The target was a type II toxin-antitoxin system RelE/ParE family toxin from Candidatus Nomurabacteria.

Target sequence: MNKVEFARDEVYNFLLSFDDETVAKILGDLELLSELGHLLRPPKSKIIRKDLYELRVMGKLSIRIFYAFYKNKIFILHAFVKKTQKTPKKELEKVINILKYLR

Starting nanobody, with each chain numbered sequentially rather than by an antibody scheme: EVQLVESGGGLVKPGGSLRLSCAASGFLFTLRNMAWFRQAPGKEREFVSAITKDGITKYVDSVKGRFTISRDNAKNSLYLQMNSLRAEDTAVYYCAALLGLRVTVSSVGYWGQGTLVTVSS

The predicted pose of the binder on its target:
Amino acid sequence: MNKVEFARDEVYNFLLSFDDETVAKILGDLELLSELGHLLRPPKSKIIRKDLYELRVMGKLSIRIFYAFYKNKIFILHAFVKKTQKTPKKELEKVINILKYLR
Amino acid sequence: EVQLVESGGGLVKPGGSLRLSCAASGFLFTLRNMAWFRQAPGKEREFVSAITKDGITKYVDSVKGRFTISRDNAKNSLYLQMNSLRAEDTAVYYCAALLGLRVTVSSVGYWGQGTLVTVSS
């Protein structure tokens, strides 16, 4: 399994704040990401830009989890509940700033 | 395959001590909040103690000061040190992986098989 780390504790706490059914799906998809790493493919994973990926958790809520590969680890950078078809620029700007800080 | 395997149960006299261990595999142990539950004969399964991924602990009032939960993320292991044991601590003890922050039976994602602790003269 690839090591999964959170860039900030507040992202972890956010992901665990949902109902049990949603949390179970989130944790299951993070485990799948840990198992497959670079092999995780659409529709579960989407390339957003160079060095930035989006894990797509489907269920009652549509949850998007931004992640990157860095120093042989998978870093969870940011997450949000998707309420529209397009990812809001605000969420993308947050994750790009976080990614710069890791580099 | 997810596995939670408890060990360390046994027969002990009142006032004695036991250390329970739980070996975990098949999931991201380091990201899970973990707990111990117990079930006495004829009773419902009840919360005993929990520990977050970051080591913050919680105890049911009846075991505070006597039981200590700990974890070793390098070994994917959960522990319960039980001191000053009483007859009312007699139960099957279960290792549990929690879904989130709640410490209810319904919020458990994975259960172990259990290990029996008997406290008797």

Every verdict on binding came from a predicted interface, so structures and outcomes alike were computed, not measured.

The first trial paired F27Y in CDR1 with Y110H in CDR3, and the predicted effect was strongly negative. Both original rings only grazed the target's E31, yet the variant could not be placed on the target with confidence. Such light contacts did not explain so large a loss. The rings may have helped support the binder's own loops, but the share of each mutation could not be separated. The starting sequence remained the working design.

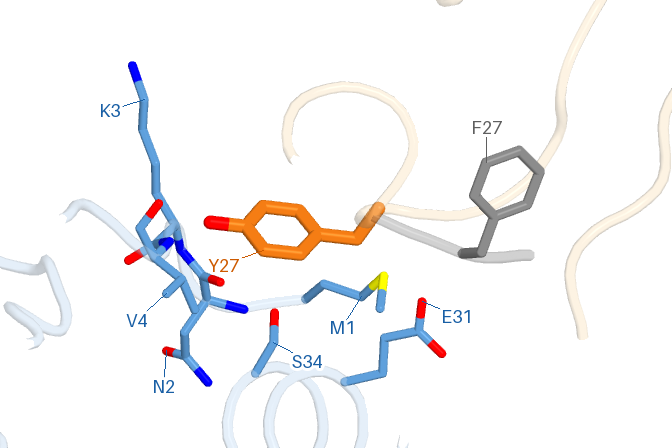
F27Y, overlaid on the earlier design's pose near target M1, V4, E31 and S34, with the old side chain gray, the new one orange and target residues blue. Dashes in these pictures mark polar contacts in a single prediction; some don't hold up in repeat predictions, and the text doesn't count them.

L99R, in CDR3, had a negative predicted effect. The leucine had rested against the target's D20 and A24, and no reliable pose emerged with arginine. A positive charge might seem a good partner for that aspartate, but the binder's R102 already paired with it, and the small helical alanine probably suited a compact nonpolar neighbor better.

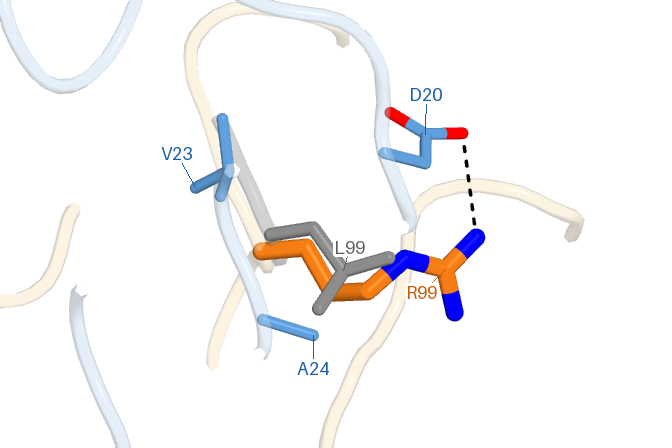
L99R beside target D20, V23 and A24.

The third trial made two CDR1 mutations, L28K and N33F, for a large negative predicted effect. Binder L28 had nestled among target M1, L30, E31 and S34, with its backbone hydrogen bonded to E31, while binder N33 only brushed target Y12 and L16. The variant's placement was uncertain. Lysine may have brought charge into a partly nonpolar patch, or phenylalanine may have been too bulky for the base of the loop.

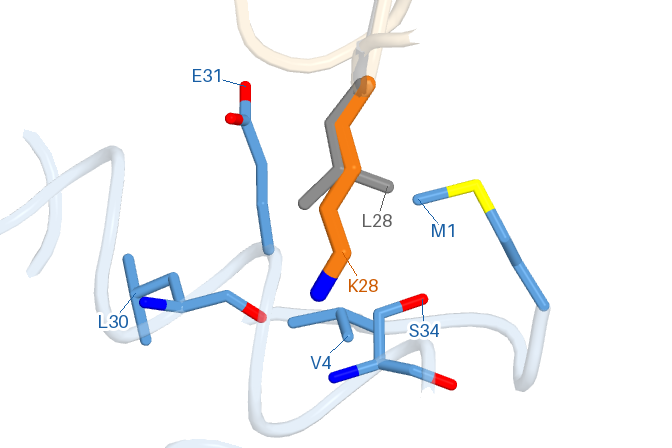
L28K, superimposed on the earlier design's pose, among target M1, V4, L30, E31 and S34.

In CDR2, K53F came out negative in the prediction. Lysine had done two jobs, lying against the target's Y12 and forming a salt bridge with its D9. Phenylalanine could in principle pack against a tyrosine but had nothing to offer a carboxylate, and the model settled on no convincing arrangement.

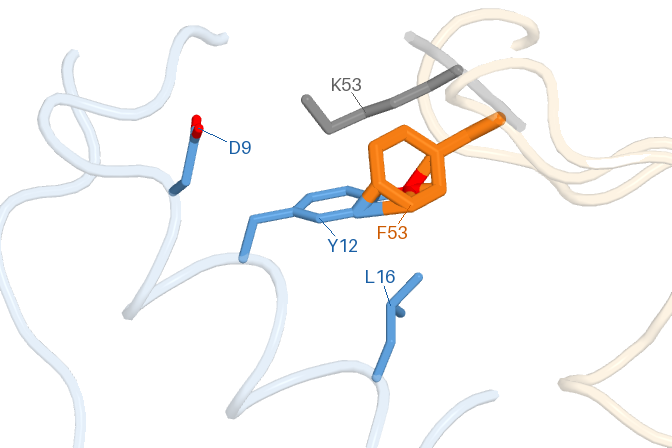
K53F with target D9, Y12 and L16.

K53V followed at the same position, and its predicted effect was strongly negative. Again there was no dependable pose to inspect. Short, branched and uncharged, valine would give up the salt bridge to target D9 and probably much of the reach to Y12, which could explain why it fared worse than phenylalanine.

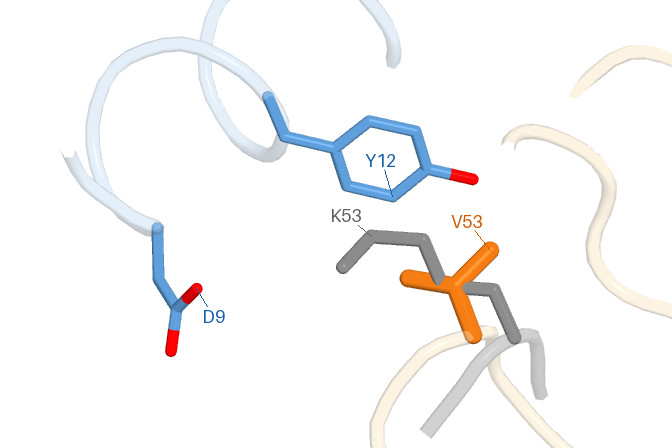
K53V facing target D9 and Y12.

With R32W in CDR1, the predicted effect was large and negative. The arginine had lain along the target's L27 and paired with E31, one helical turn away. Its long chain and charged tip suited that combination of a greasy residue and an acid. Tryptophan offered bulk without the charge, and the variant had no well-defined position on the target.

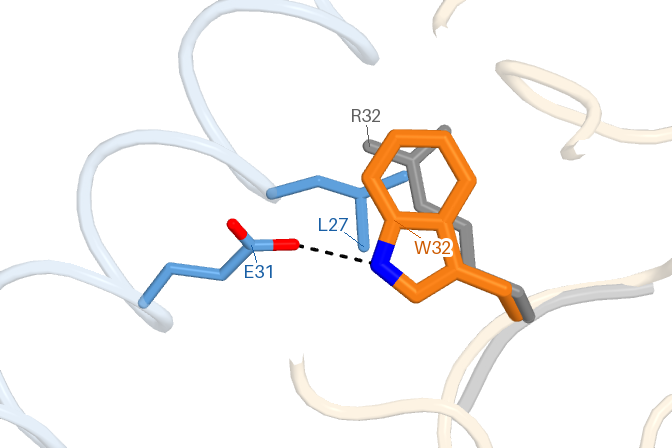
R32W next to target L27 and E31.

The seventh trial introduced D54P in CDR2, and the predicted effect was negative. The binder's aspartate had sat close to the target's D9, so removing it might have relieved a repulsion, but the complex could no longer be modelled confidently. Proline restricts the backbone and lacks an amide hydrogen, so it may have disturbed the turn that presented the binder's K53.

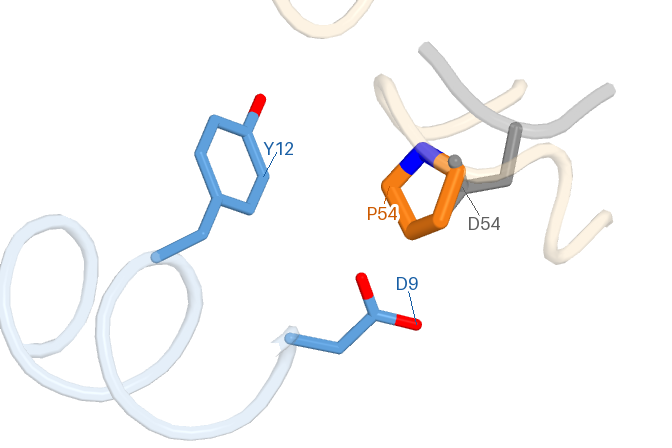
D54P near target D9 and Y12.

Back in CDR1, R32H gave a negative predicted effect. No trustworthy pose replaced the one in which arginine had engaged target L27 and E31. Histidine is shorter and mostly uncharged at neutral pH. It cost less than tryptophan, but both results were consistent with a need for a positive charge that could reach the glutamate.

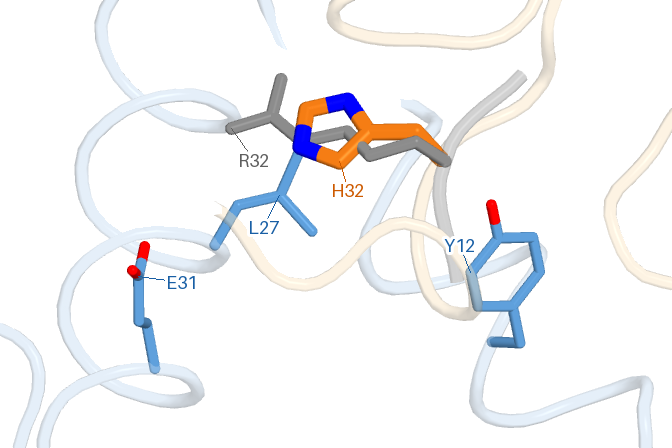
R32H with target Y12, L27 and E31.

K53R in CDR2 and S107G in CDR3 were tried together, and their joint predicted effect was negative. The lysine had contacted target D9 and Y12, and the serine had hydrogen bonded to target D20; the new contacts were too uncertain to read. Arginine preserved the charge, whereas glycine removed a hydroxyl and could loosen the loop. That made S107G the likelier cause on chemical grounds, although it was not tested alone. The working design was still the starting sequence.

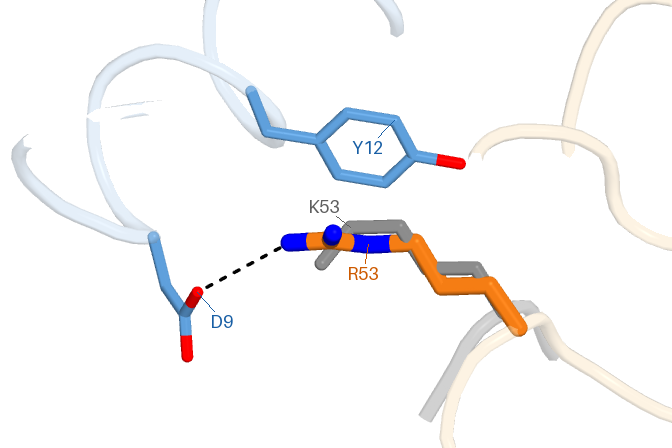
K53R alongside target D9 and Y12.

The tenth trial placed L101Y in CDR3, and the predicted effect was strongly positive. Leucine had made no lasting contact with the target. Tyrosine packed against the target's L16 and hydrogen bonded to N13, a nonpolar and a polar residue on the same face of a helix, which plausibly suited a ring tipped with a hydroxyl. Elsewhere, binder Y110 gained a hydrogen bond to target E31, suggesting that CDR3 as a whole sat better. L101Y was carried into the working design.

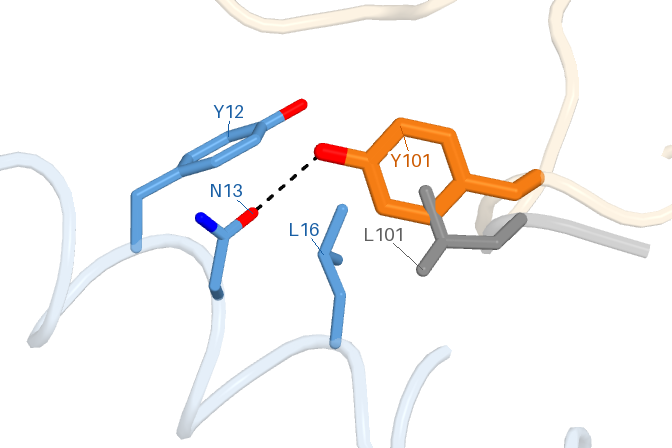
L101Y against target Y12, N13 and L16.

On that background, T30Y in CDR1 had a positive predicted effect. Threonine had found no consistent partner, but tyrosine lay against the target's K3 and hydrogen bonded to the backbone of V4, on a strand near the N terminus. Binder L28 lost its packing against target M1 and L30 in the process. The new hold on the strand apparently outweighed that loss, and T30Y was kept.

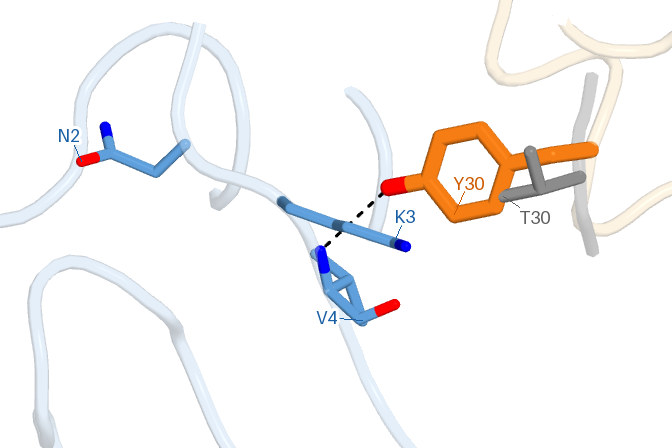
T30Y beside target N2, K3 and V4.

Y30H then changed the same position, and relative to the updated working design the predicted effect was negative. Histidine preserved both the packing against target K3 and the hydrogen bond to the V4 backbone, and binder L28 even picked up contacts with target V4 and L30. The contacts therefore did not account for the drop. Perhaps the smaller ring covered less surface or made the bond with poorer geometry.

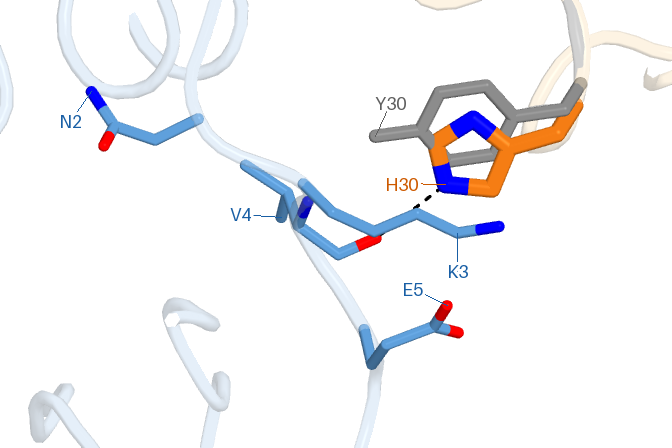
Y30H with target N2, K3, V4 and E5.

For Y30F, the predicted effect was negative by a wide margin. The mutation removed only the tyrosine's hydroxyl, yet the binder no longer had a confident placement. That pointed to the hydrogen bond with the target's V4 backbone, which histidine could make and a phenylalanine side chain could not. Since threonine had managed without that bond, a large ring with no polar group may also have been a liability beside the strand. Y30 stayed.

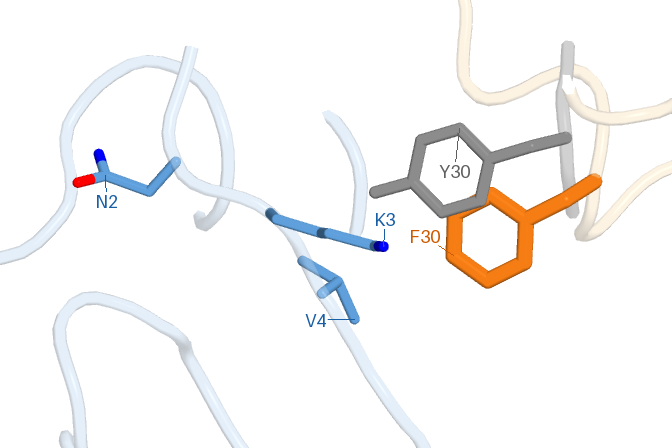
Y30F near target N2, K3 and V4.

The fourteenth trial combined L31I in CDR1 with K53R in CDR2, and the predicted effect was positive. Leucine had packed against target V4 and F6. Isoleucine kept the F6 contact and the backbone hydrogen bond to target Y12, while binder L28 took over the contact with V4. In the working design, K53 had by then been touching only target Y12; arginine retained that packing and restored the salt bridge to D9, perhaps through its longer reach and broader charged group.

Both mutations were carried forward, and neither could take the credit alone. K53R had also been part of an unfavorable pair on the starting sequence, so the accompanying mutation or the background evidently mattered.

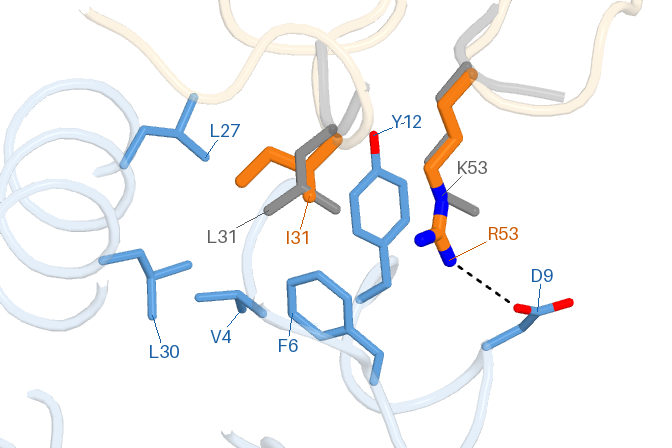
L31I and K53R amid target V4, F6, D9, Y12, L27 and L30.

Next came R53Y in CDR2 with R102N in CDR3, a pair whose predicted effect was negative. Tyrosine still lay against target Y12, but met D9 with a hydrogen bond in place of a salt bridge. Asparagine made no persistent contact where R102 had paired with target D20, and binder Y110 lost its hydrogen bond to target E31. Withdrawing positive charge from an acidic surface was the likely cost, though it could not be divided between the two sites. Both arginines were retained.

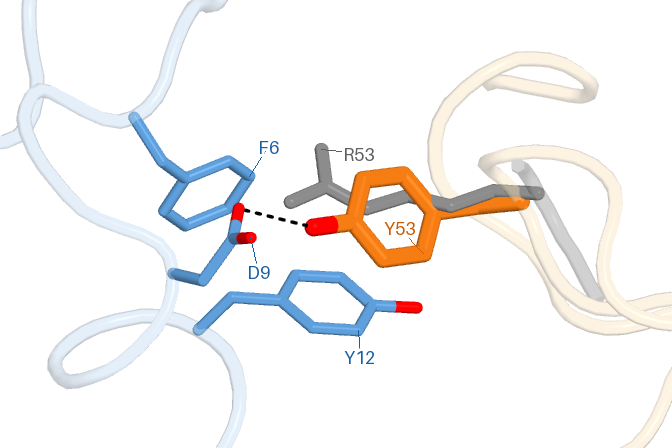
R53Y with target F6, D9 and Y12.

The predicted effect of L28I, in CDR1, was essentially neutral. Isoleucine maintained the packing against target E31 and S34 and traded V4 for L30, one nonpolar target neighbor for another. The site seemed to accept either shape of aliphatic side chain, and the working design kept its leucine.

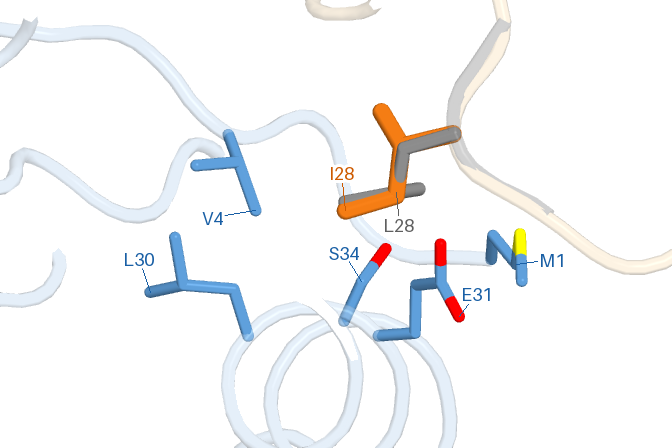
L28I among target M1, V4, L30, E31 and S34.

At the same position, L28H produced a strongly negative predicted effect. Histidine still touched target E31 and S34 and also reached M1, but it packed against neither V4 nor L30, and the hydrogen bond from binder Y110 to target E31 disappeared. Read alongside L28I and the earlier pair containing L28K, this suggested that the patch needed a nonpolar side chain to settle against the target's aliphatic residues.

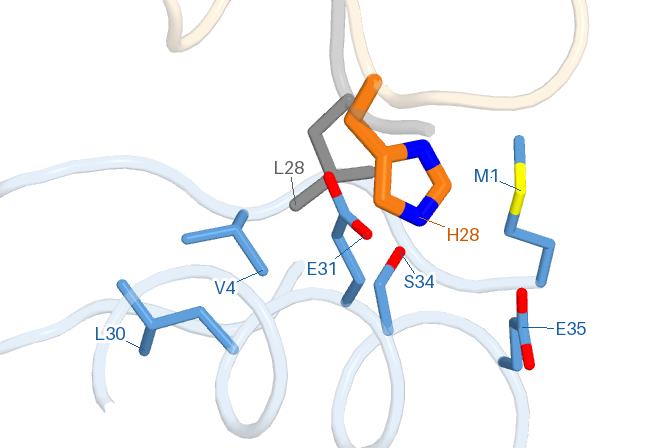
L28H surrounded by target M1, V4, L30, E31, S34 and E35.

S106N, in CDR3, had a negligible predicted effect. Serine and asparagine alike made only glancing contact with the target's D20. Exchanging one small polar residue for another at the rim apparently changed little, and the mutation was not adopted.

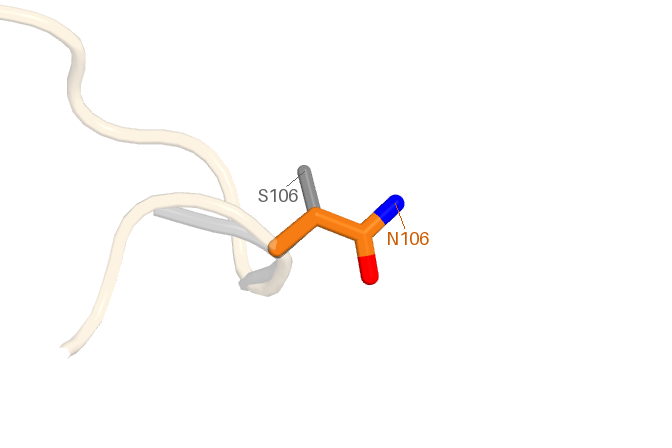
S106N, with no target residue near enough to be drawn.

The best design overall was the one from the fourteenth trial, carrying T30Y, L31I, K53R and L101Y. Their combined predicted effect relative to the start was strongly positive, and the interface was modelled with confidence.

Final sequence: EVQLVESGGGLVKPGGSLRLSCAASGFLFYIRNMAWFRQAPGKEREFVSAITRDGITKYVDSVKGRFTISRDNAKNSLYLQMNSLRAEDTAVYYCAALLGYRVTVSSVGYWGQGTLVTVSS

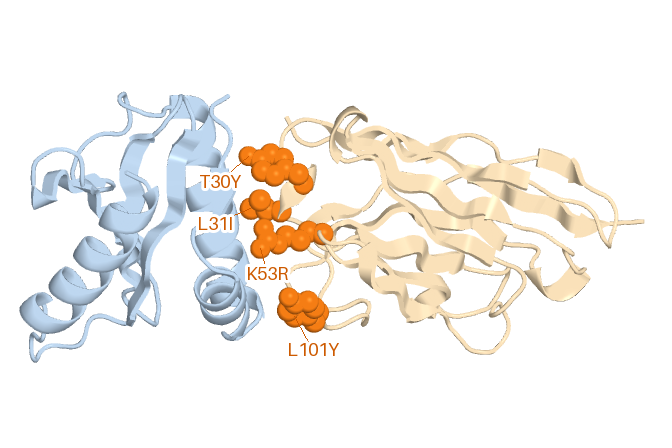
The whole final complex, with the target pale blue, the binder pale orange and the side chains that differ from the start as orange spheres.

Against this target, the predictions favored a binder that met the acidic residues of the site with long, positively charged side chains. Binder R32 paired with target E31, R53 with target D9 and R102 with target D20, and the first two also packed against the target's L27 and Y12, respectively. Hydrogen bonds from binder S107 to target D20 and from binder Y110 to target E31 accompanied those pairs.

Around the charges, the models preferred aliphatic packing: leucine or isoleucine at binder position 28, I31 against target F6, and L99 against target D20 and A24. They also favored tyrosine at binder positions 30 and 101, where one side chain could both pack and hydrogen bond, to target K3 and V4 in the first case and to L16 and N13 in the second. These tyrosines were the only gains traceable to single mutations.

The predictions argued against uncharged replacements at binder positions 32 and 53, polar or charged residues at 28, arginine at 99, proline at 54, and histidine or especially phenylalanine at 30. Changes to binder F27, N33, R102, S107 and Y110 were unfavorable only as parts of pairs, so the case for preserving each of them was less certain.